The target is the UPF0213 protein FHW74_001338 from Gammaproteobacteria, with the sequence: MNCWFLYLIRTADNRLYTGVTTDTARRLLQHQTGKGARALRGKGALTLVFAQQVGERSQALRIEYRIKQLPKREKERLVAGEIALADLFPDLPAPAIRND

The starting binder is a 125-residue nanobody: EVQLVESGGGVVQPGGSLRLSCAASGFTLSDYLMYWYRQAAGIERELIAYIFPGGNKQYVDSVKGRFTISRDNSENTMYLQMNSLRAEDTGLYYCARGAKLGIPSFRSTEGVDHWGQGTLVTVSS

Structure prediction before any mutation:
């Protein structure tokens, strides 16, 4: 069962990019090497500033869509921990963080 | 160069509290994804908490509500406040710095580029 993550990347010019993936290490490397999203090409250094497991693919795509539409100010609140993803999506189940 | 020095470990009874510190040097702590890991005897290191450059924090379920990660950027120091300690919390606690593109991983340490030496926490009656 695939585990999807929502992530935000900050560009060198202080913009926030929203994405989803099952393999955040590979996807983030693609952004850094210019093989990822066109919006991030040529934007200089990229920093992962948020990542959270959000469930199945369809859930992840819905969350990505809504997060992309947030004003930058609200995305910054999420990045800072002033609001949680669950505050924006009350039906979001707790992430499936493995706990032994 | 880059150094991470943990302190604050010790022996405590179940239900007790400890505060761990991770003093960082050679880099600005708030520019990096920072982690706390722990390692019980005979087991691989496990991720327990992390804090993003922006301040967002995440915890594994077993410590959620009991442990709090924080940092003081003026002192370039990260903390782990541990409350309601249990015997299963016994282990060697490491702070770690995330690689620039590293992601948190509950099963591996591949997102980490620097480790501290660890501080021992023993919870016993």
């Amino acid at each position: 069962m695939n585990c999807w993550f929502l992530y935000l990347i900050r560009t060198a010019d202080n913009r926030l990019y929203t994405g989803v993936t099952t393999d955040t290490a590979r996807r983030l490397l693609q952004h850094q090497t210019g093989k990822g999203a066109r919006a991030l090409r040529g934007k200089g250094a990229l920093t992962l500033v948020f990542a959270q497991q959000v469930g199945e693919r369809s859930q992840a795509l819905r969350i990505e869509y809504r997060i992309k539409q947030l004003p930058k100010r609200e995305k910054e609140r999420l990045v800072a921990g002033e609001i949680a993803l669950a505050d924006l999506f009350p039906d979001l189940p707790a992430p499936a963080i493995r706990n032994d | 160069e880059v150094q991470l020095v943990e302190s604050g470990g010790g022996v405590v009874q179940p239900g007790g509290s400890l505060r761990l510190s991770c003093a960082a040097s050679g880099f600005t702590l708030s520019d990096y994804l920072m982690y706390w890991y722990r390692q019980a005897a005979g087991i691989e290191r496990e991720l327990i908490a992390y804090i993003f450059p922006g301040g967002n924090k995440q915890y594994v379920d077993s410590v959620k509500g009991r442990f709090t990660i924080s940092r003081d950027n003026s002192e370039n120091t990260m903390y782990l406040q541990m409350n309601s300690l249990r015997a299963e919390d016994t282990g060697l606690y490491y702070c770690a710095r995330g690689a620039k593109l590293g992601i948190p991983s509950f099963r591996s340490t591949e997102g980490v580029d620097h480790w501290g030496q660890g501080t021992l926490v023993t919870v016993s009656s």

The target site combines strand residues (Phe5 and Thr47 to Ala51), helical residues (Thr24, Ala25, Leu28 and Leu78 to Ala80) and the loop residue Gly81. Its side chains are mostly nonpolar. All structures and binding outcomes here come from computational prediction, and none has been measured experimentally.

Residues are numbered sequentially along each chain, without an antibody numbering scheme. Each variant is made from, and compared with, the current lead. At first this is the starting nanobody, which has no reliably predicted position on the target.

## Variant 1: positions 52 and 107

The swaps F52I in the binder's CDR2 loop and R107L in its CDR3 loop weaken predicted binding. An aromatic ring and a positive charge give way to aliphatic side chains. Neither design docks with confidence, so contacts cannot explain the loss.

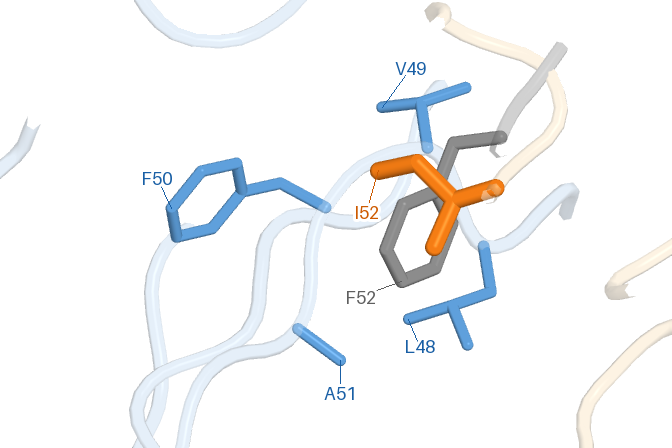
F52I beside target Leu48 to Ala51, with the old side chain gray, the new one orange and target residues blue. These views use one predicted model apiece and draw its polar contacts as dashes; the discussion ignores those that don't recur across predictions.

## Variant 2: positions 98 and 103

With G98A and I103P, both in CDR3, the modelled interaction gets weaker. Each swap restricts the backbone, and proline also removes an amide hydrogen, but the pose remains too uncertain to identify a cause.

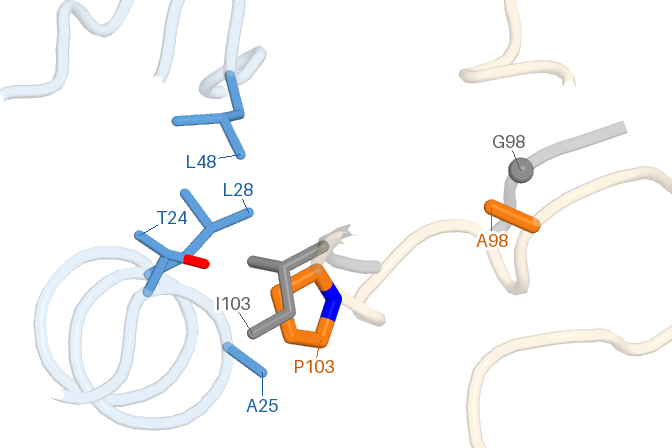
G98A and I103P with target Thr24, Ala25, Leu28 and Leu48.

## Variant 3: positions 53 and 54

P53W and G54V together give weaker predicted binding. Proline followed by glycine often favors a tight turn, which these larger residues may disturb in CDR2, although there is no dependable complex to confirm it.

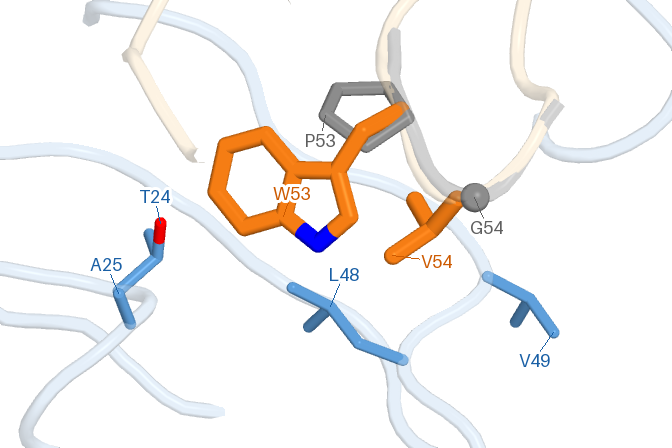
P53W and G54V with target Thr24, Ala25, Leu48 and Val49, the old binder overlaid on the new pose.

## Variant 4: position 52

F52L alone weakens the modelled interaction. Leucine keeps the position hydrophobic, so the size or flatness of the lost ring may matter. The binder's placement is still unresolved.

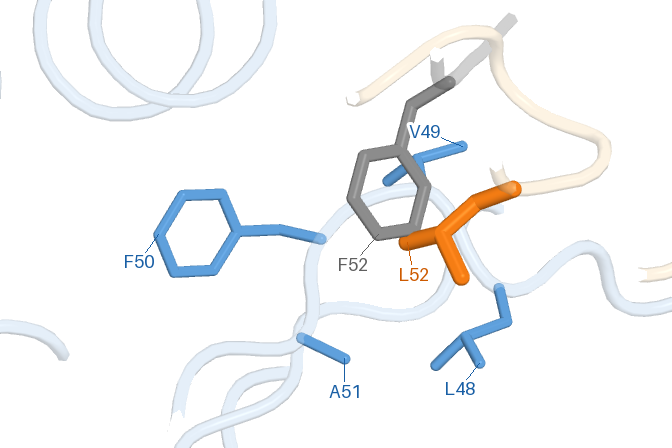
F52L beside target Leu48 to Ala51.

## Variant 5: positions 52 and 59

When F52R is paired with Y59F, predicted binding is weaker. CDR2 trades a ring for a positive charge and loses a hydroxyl, with no trustworthy contacts to show which change matters.

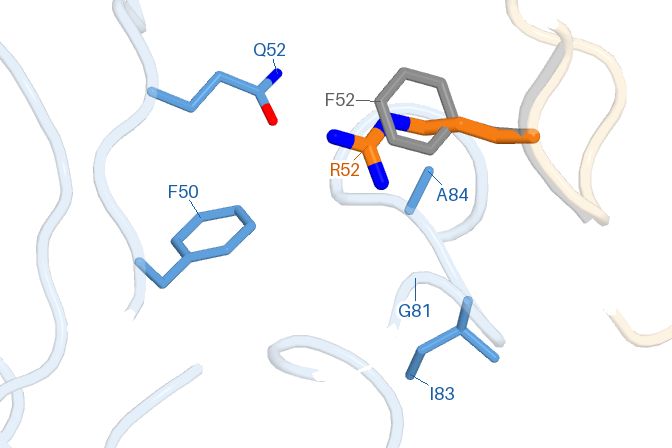
F52R with target Phe50, Gln52, Gly81, Ile83 and Ala84, the old binder overlaid on the new pose.

## Variant 6: positions 54 and 55

G54R and G55L make the modelled interaction weaker. Replacing consecutive glycines adds bulk and narrows the shapes CDR2 can adopt, a possible cause that the uncertain docking leaves open.

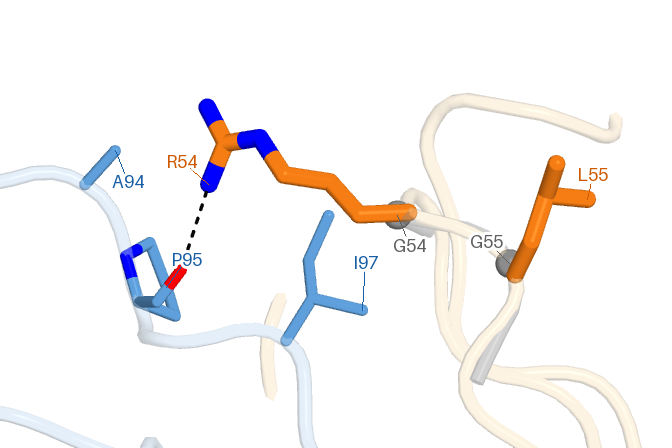
G54R and G55L with target Ala94, Pro95 and Ile97, the old binder overlaid on the new pose.

## Variant 7: positions 52 and 56

Combining F52N with N56Q lowers predicted binding. One swap turns a hydrophobic ring into a small polar amide, and the other lengthens an existing amide side chain. No clear binding mode emerges to account for the result.

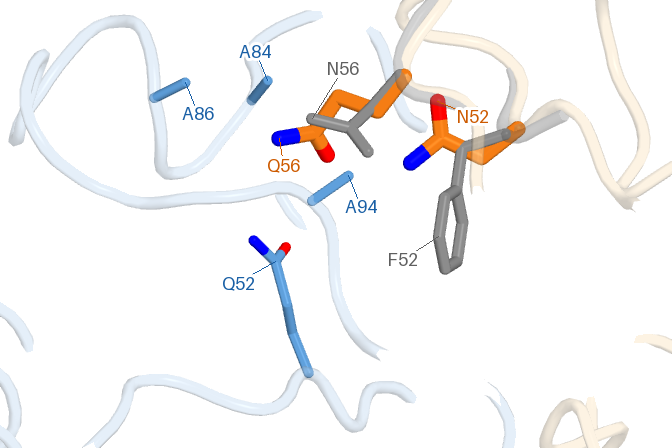
F52N and N56Q with target Gln52, Ala84, Ala86 and Ala94, the old binder overlaid on the new pose.

## Variant 8: position 53

After the single swap P53F, predicted binding is weaker. As in variant 3, an aromatic residue displaces proline, whose rigidity may help shape CDR2. Without a settled pose, this inference rests on chemistry alone.

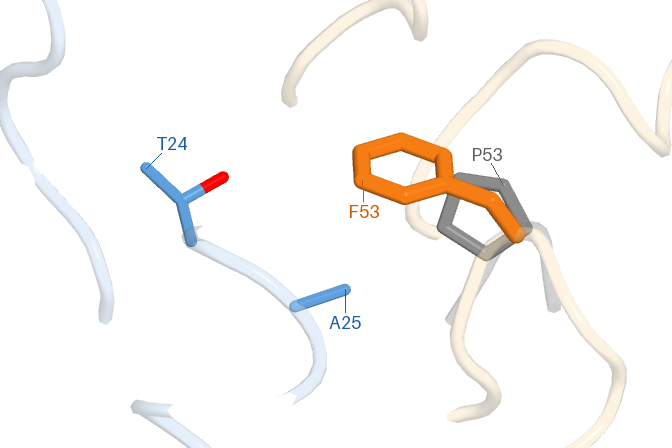
P53F with target Thr24 and Ala25, the old binder overlaid on the new pose.

## Variant 9: positions 54 and 107

G54F with R107H weakens the modelled interaction. CDR2 gains a bulky ring, while CDR3 exchanges arginine for a shorter, mostly neutral residue. Contacts are too doubtful to separate the two effects, and the starting nanobody remains the current lead.

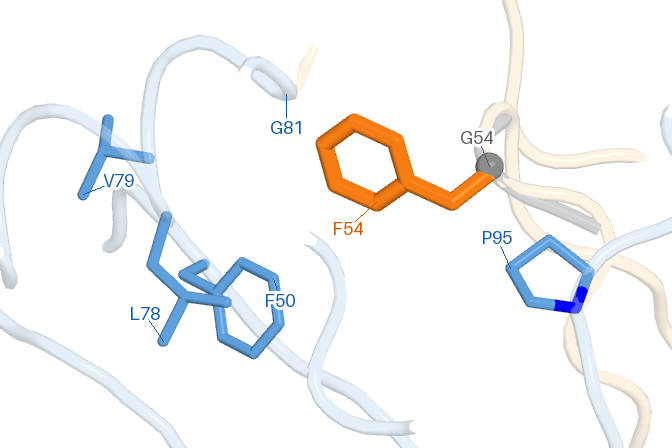
G54F with target Phe50, Leu78, Val79, Gly81 and Pro95, the old binder overlaid on the new pose.

## Variant 10: positions 100 and 101

With K100P and L101G, both in CDR3, predicted binding is far stronger. The previously unplaced nanobody now takes a defined position. Its Gly101 backbone hydrogen-bonds to target Thr24 and to the backbone of target Ala25, while its Pro100 only grazes target Ala25 and Leu28.

Having no side chain, glycine plausibly lets the main chain approach this helix closely, and proline may hold the loop in a suitable shape. The swaps arrive together, so neither can take sole credit. Both are carried forward in the current lead.

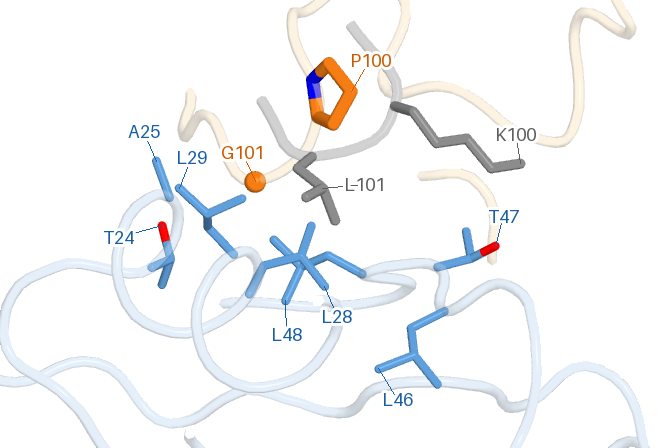
K100P and L101G with target Thr24, Ala25, Leu28, Leu29 and Leu46 to Leu48.

## Variant 11: positions 52 and 59

F52L and Y59L make the modelled interaction much weaker. In the current lead, binder Phe52 rests against target Val49, Phe50 and Ala51, whereas binder Tyr59 just brushes target Ile97. With leucine at both positions, the defined pose is lost. Poorer coverage of the nonpolar strand would fit the result of variant 4, but Y59L may contribute too.

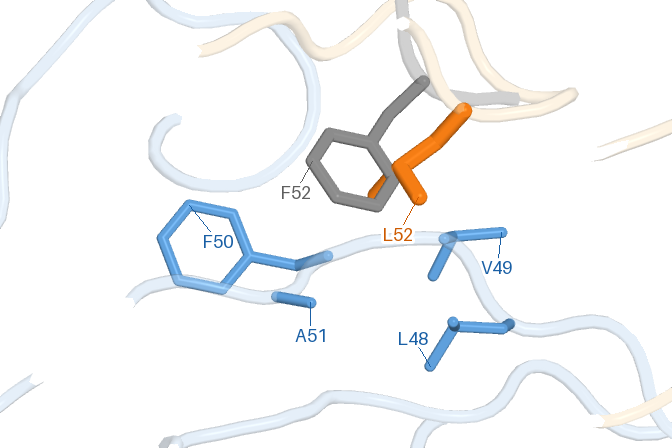
F52L beside target Leu48 to Ala51.

## Variant 12: position 52

F52W alone strengthens predicted binding. Binder Trp52 keeps the phenylalanine's contacts with target Val49, Phe50 and Ala51 and extends them to Leu48. Nearby, binder Gly55 gains a main-chain hydrogen bond with the backbone of target Val79.

The broader indole ring probably covers more of the hydrophobic strand and may seat the rest of CDR2 more closely. This variant becomes the current lead, carrying Trp52 alongside Pro100 and Gly101.

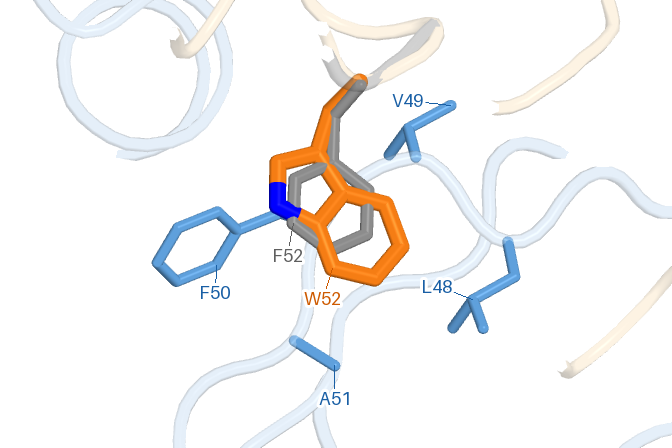
F52W beside target Leu48 to Ala51.

## Variant 13: positions 52 and 101

When W52M is combined with G101W, predicted binding is far weaker. The binder can no longer be placed reliably, leaving no support for its earlier packing on target Leu48 to Ala51 or its hydrogen bonds to target Thr24 and Ala25. Flexible methionine may be a poor substitute for a flat ring, and tryptophan at 101 may crowd the helix. Either or both could be responsible.

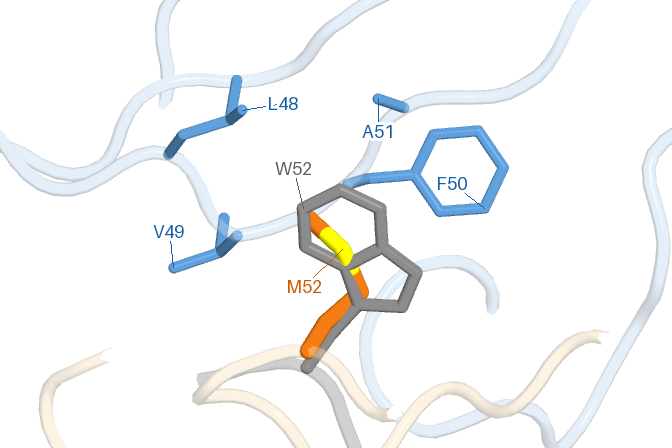
W52M beside target Leu48 to Ala51.

## Variant 14: position 54

G54Y sharply weakens the modelled interaction. Binder Gly54 makes a backbone-to-backbone hydrogen bond with target Val49, whereas the tyrosine variant has no dependable pose. Such close approach between main chains probably leaves little room for a ring.

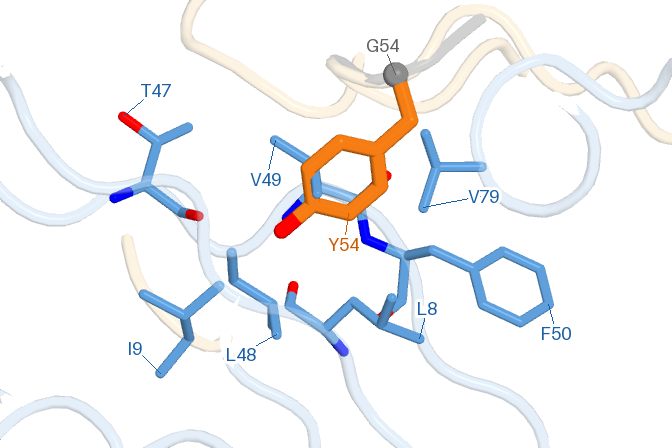
G54Y overlaid on the earlier design's pose, with target Leu8, Ile9, Thr47 to Phe50 and Val79.

## Variant 15: position 99

A99L in CDR3 leaves predicted binding essentially unchanged. Neither alanine nor leucine makes a persistent contact with the target, so the added hydrophobic surface apparently has nothing to engage. The swap is not kept.

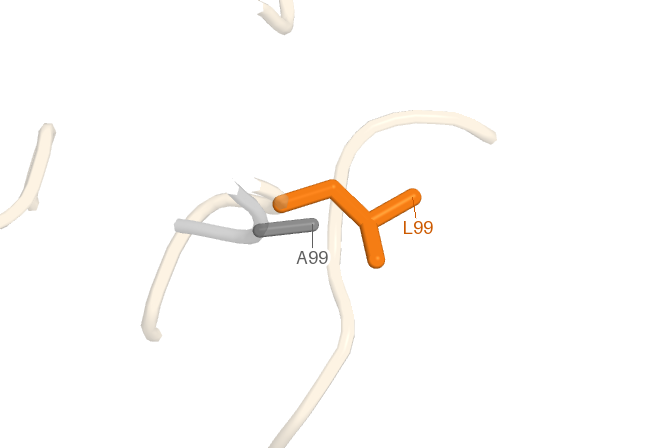
A99L, with no target residue near enough to be drawn.

## Variant 16: position 54

With G54N, predicted binding is much weaker. The arrangement that bonds binder Gly54 to target Val49 gives way to uncertain docking. Asparagine is smaller than tyrosine and often tolerates glycine-like backbone angles, which suggests that even a modest polar side chain is hard to fit here.

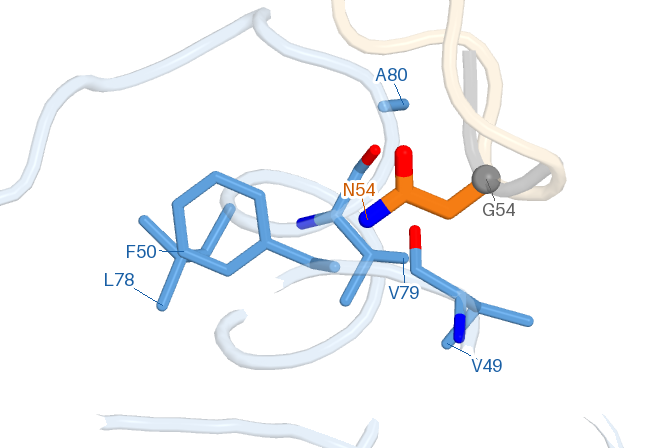
G54N overlaid on the earlier design's pose, with target Val49, Phe50 and Leu78 to Ala80.

## Variant 17: position 54

G54L makes the modelled interaction far weaker. The pose containing the backbone bond to target Val49 is again lost, although leucine matches the site's nonpolar character. Aromatic, polar and aliphatic replacements all fare poorly, pointing to a need for glycine's small size or backbone freedom.

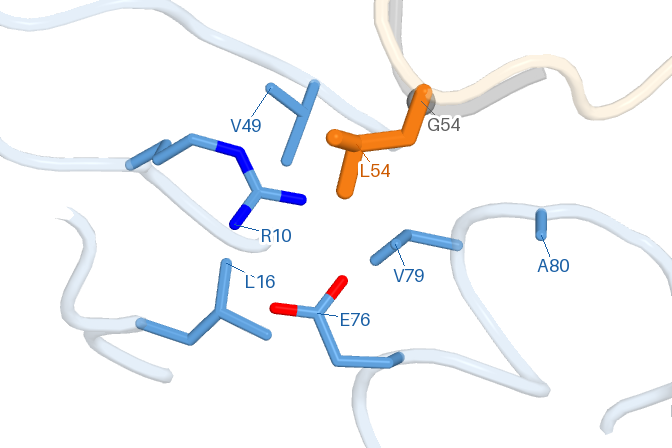
G54L overlaid on the earlier design's pose, with target Arg10, Leu16, Val49, Glu76, Val79 and Ala80.

## The design and its interface

The best design overall is variant 12, which carries F52W, K100P and L101G. Its interface is modelled with confidence, and its predicted binding is far stronger than that of the starting nanobody.

Its sequence is: EVQLVESGGGVVQPGGSLRLSCAASGFTLSDYLMYWYRQAAGIERELIAYIWPGGNKQYVDSVKGRFTISRDNSENTMYLQMNSLRAEDTGLYYCARGAPGGIPSFRSTEGVDHWGQGTLVTVSS

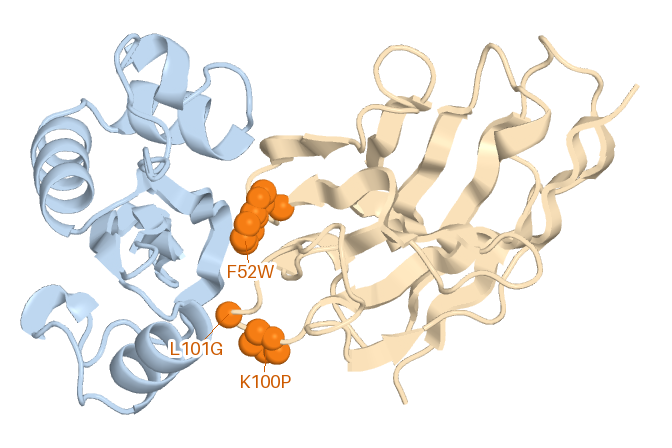
The whole final complex, with the target pale blue, the binder pale orange and the side chains that differ from the start as orange spheres.

The predictions favor a binder that combines hydrophobic packing with close backbone hydrogen bonding. In CDR2, position 52 is best served by a broad aromatic side chain, tryptophan ahead of phenylalanine, lying over target Leu48 to Ala51. Binder Pro53 sits against target Thr47 and Val49, while binder Gly54 and Gly55 bond to the backbones of target Val49 and Val79, respectively. Binder Asn56 contacts target Phe50 and Gly81 and hydrogen-bonds to the backbones of target Leu78 and Val79.

In CDR3, the predictions favor Pro100 and Gly101 as a pair, with the glycine backbone meeting target Thr24 and Ala25. Binder Ile103 adds nonpolar packing against target Phe5 and Thr24. Positions 55, 56 and 103 are never changed alone, so their preferences are less certain.

The changes to avoid, on these predictions, are any side chain at binder position 54, loss of the aromatic ring at 52 and an aromatic replacement for Pro53. Bulk at 101 is also suspect, while a larger hydrophobic residue at 99 brings no computed gain.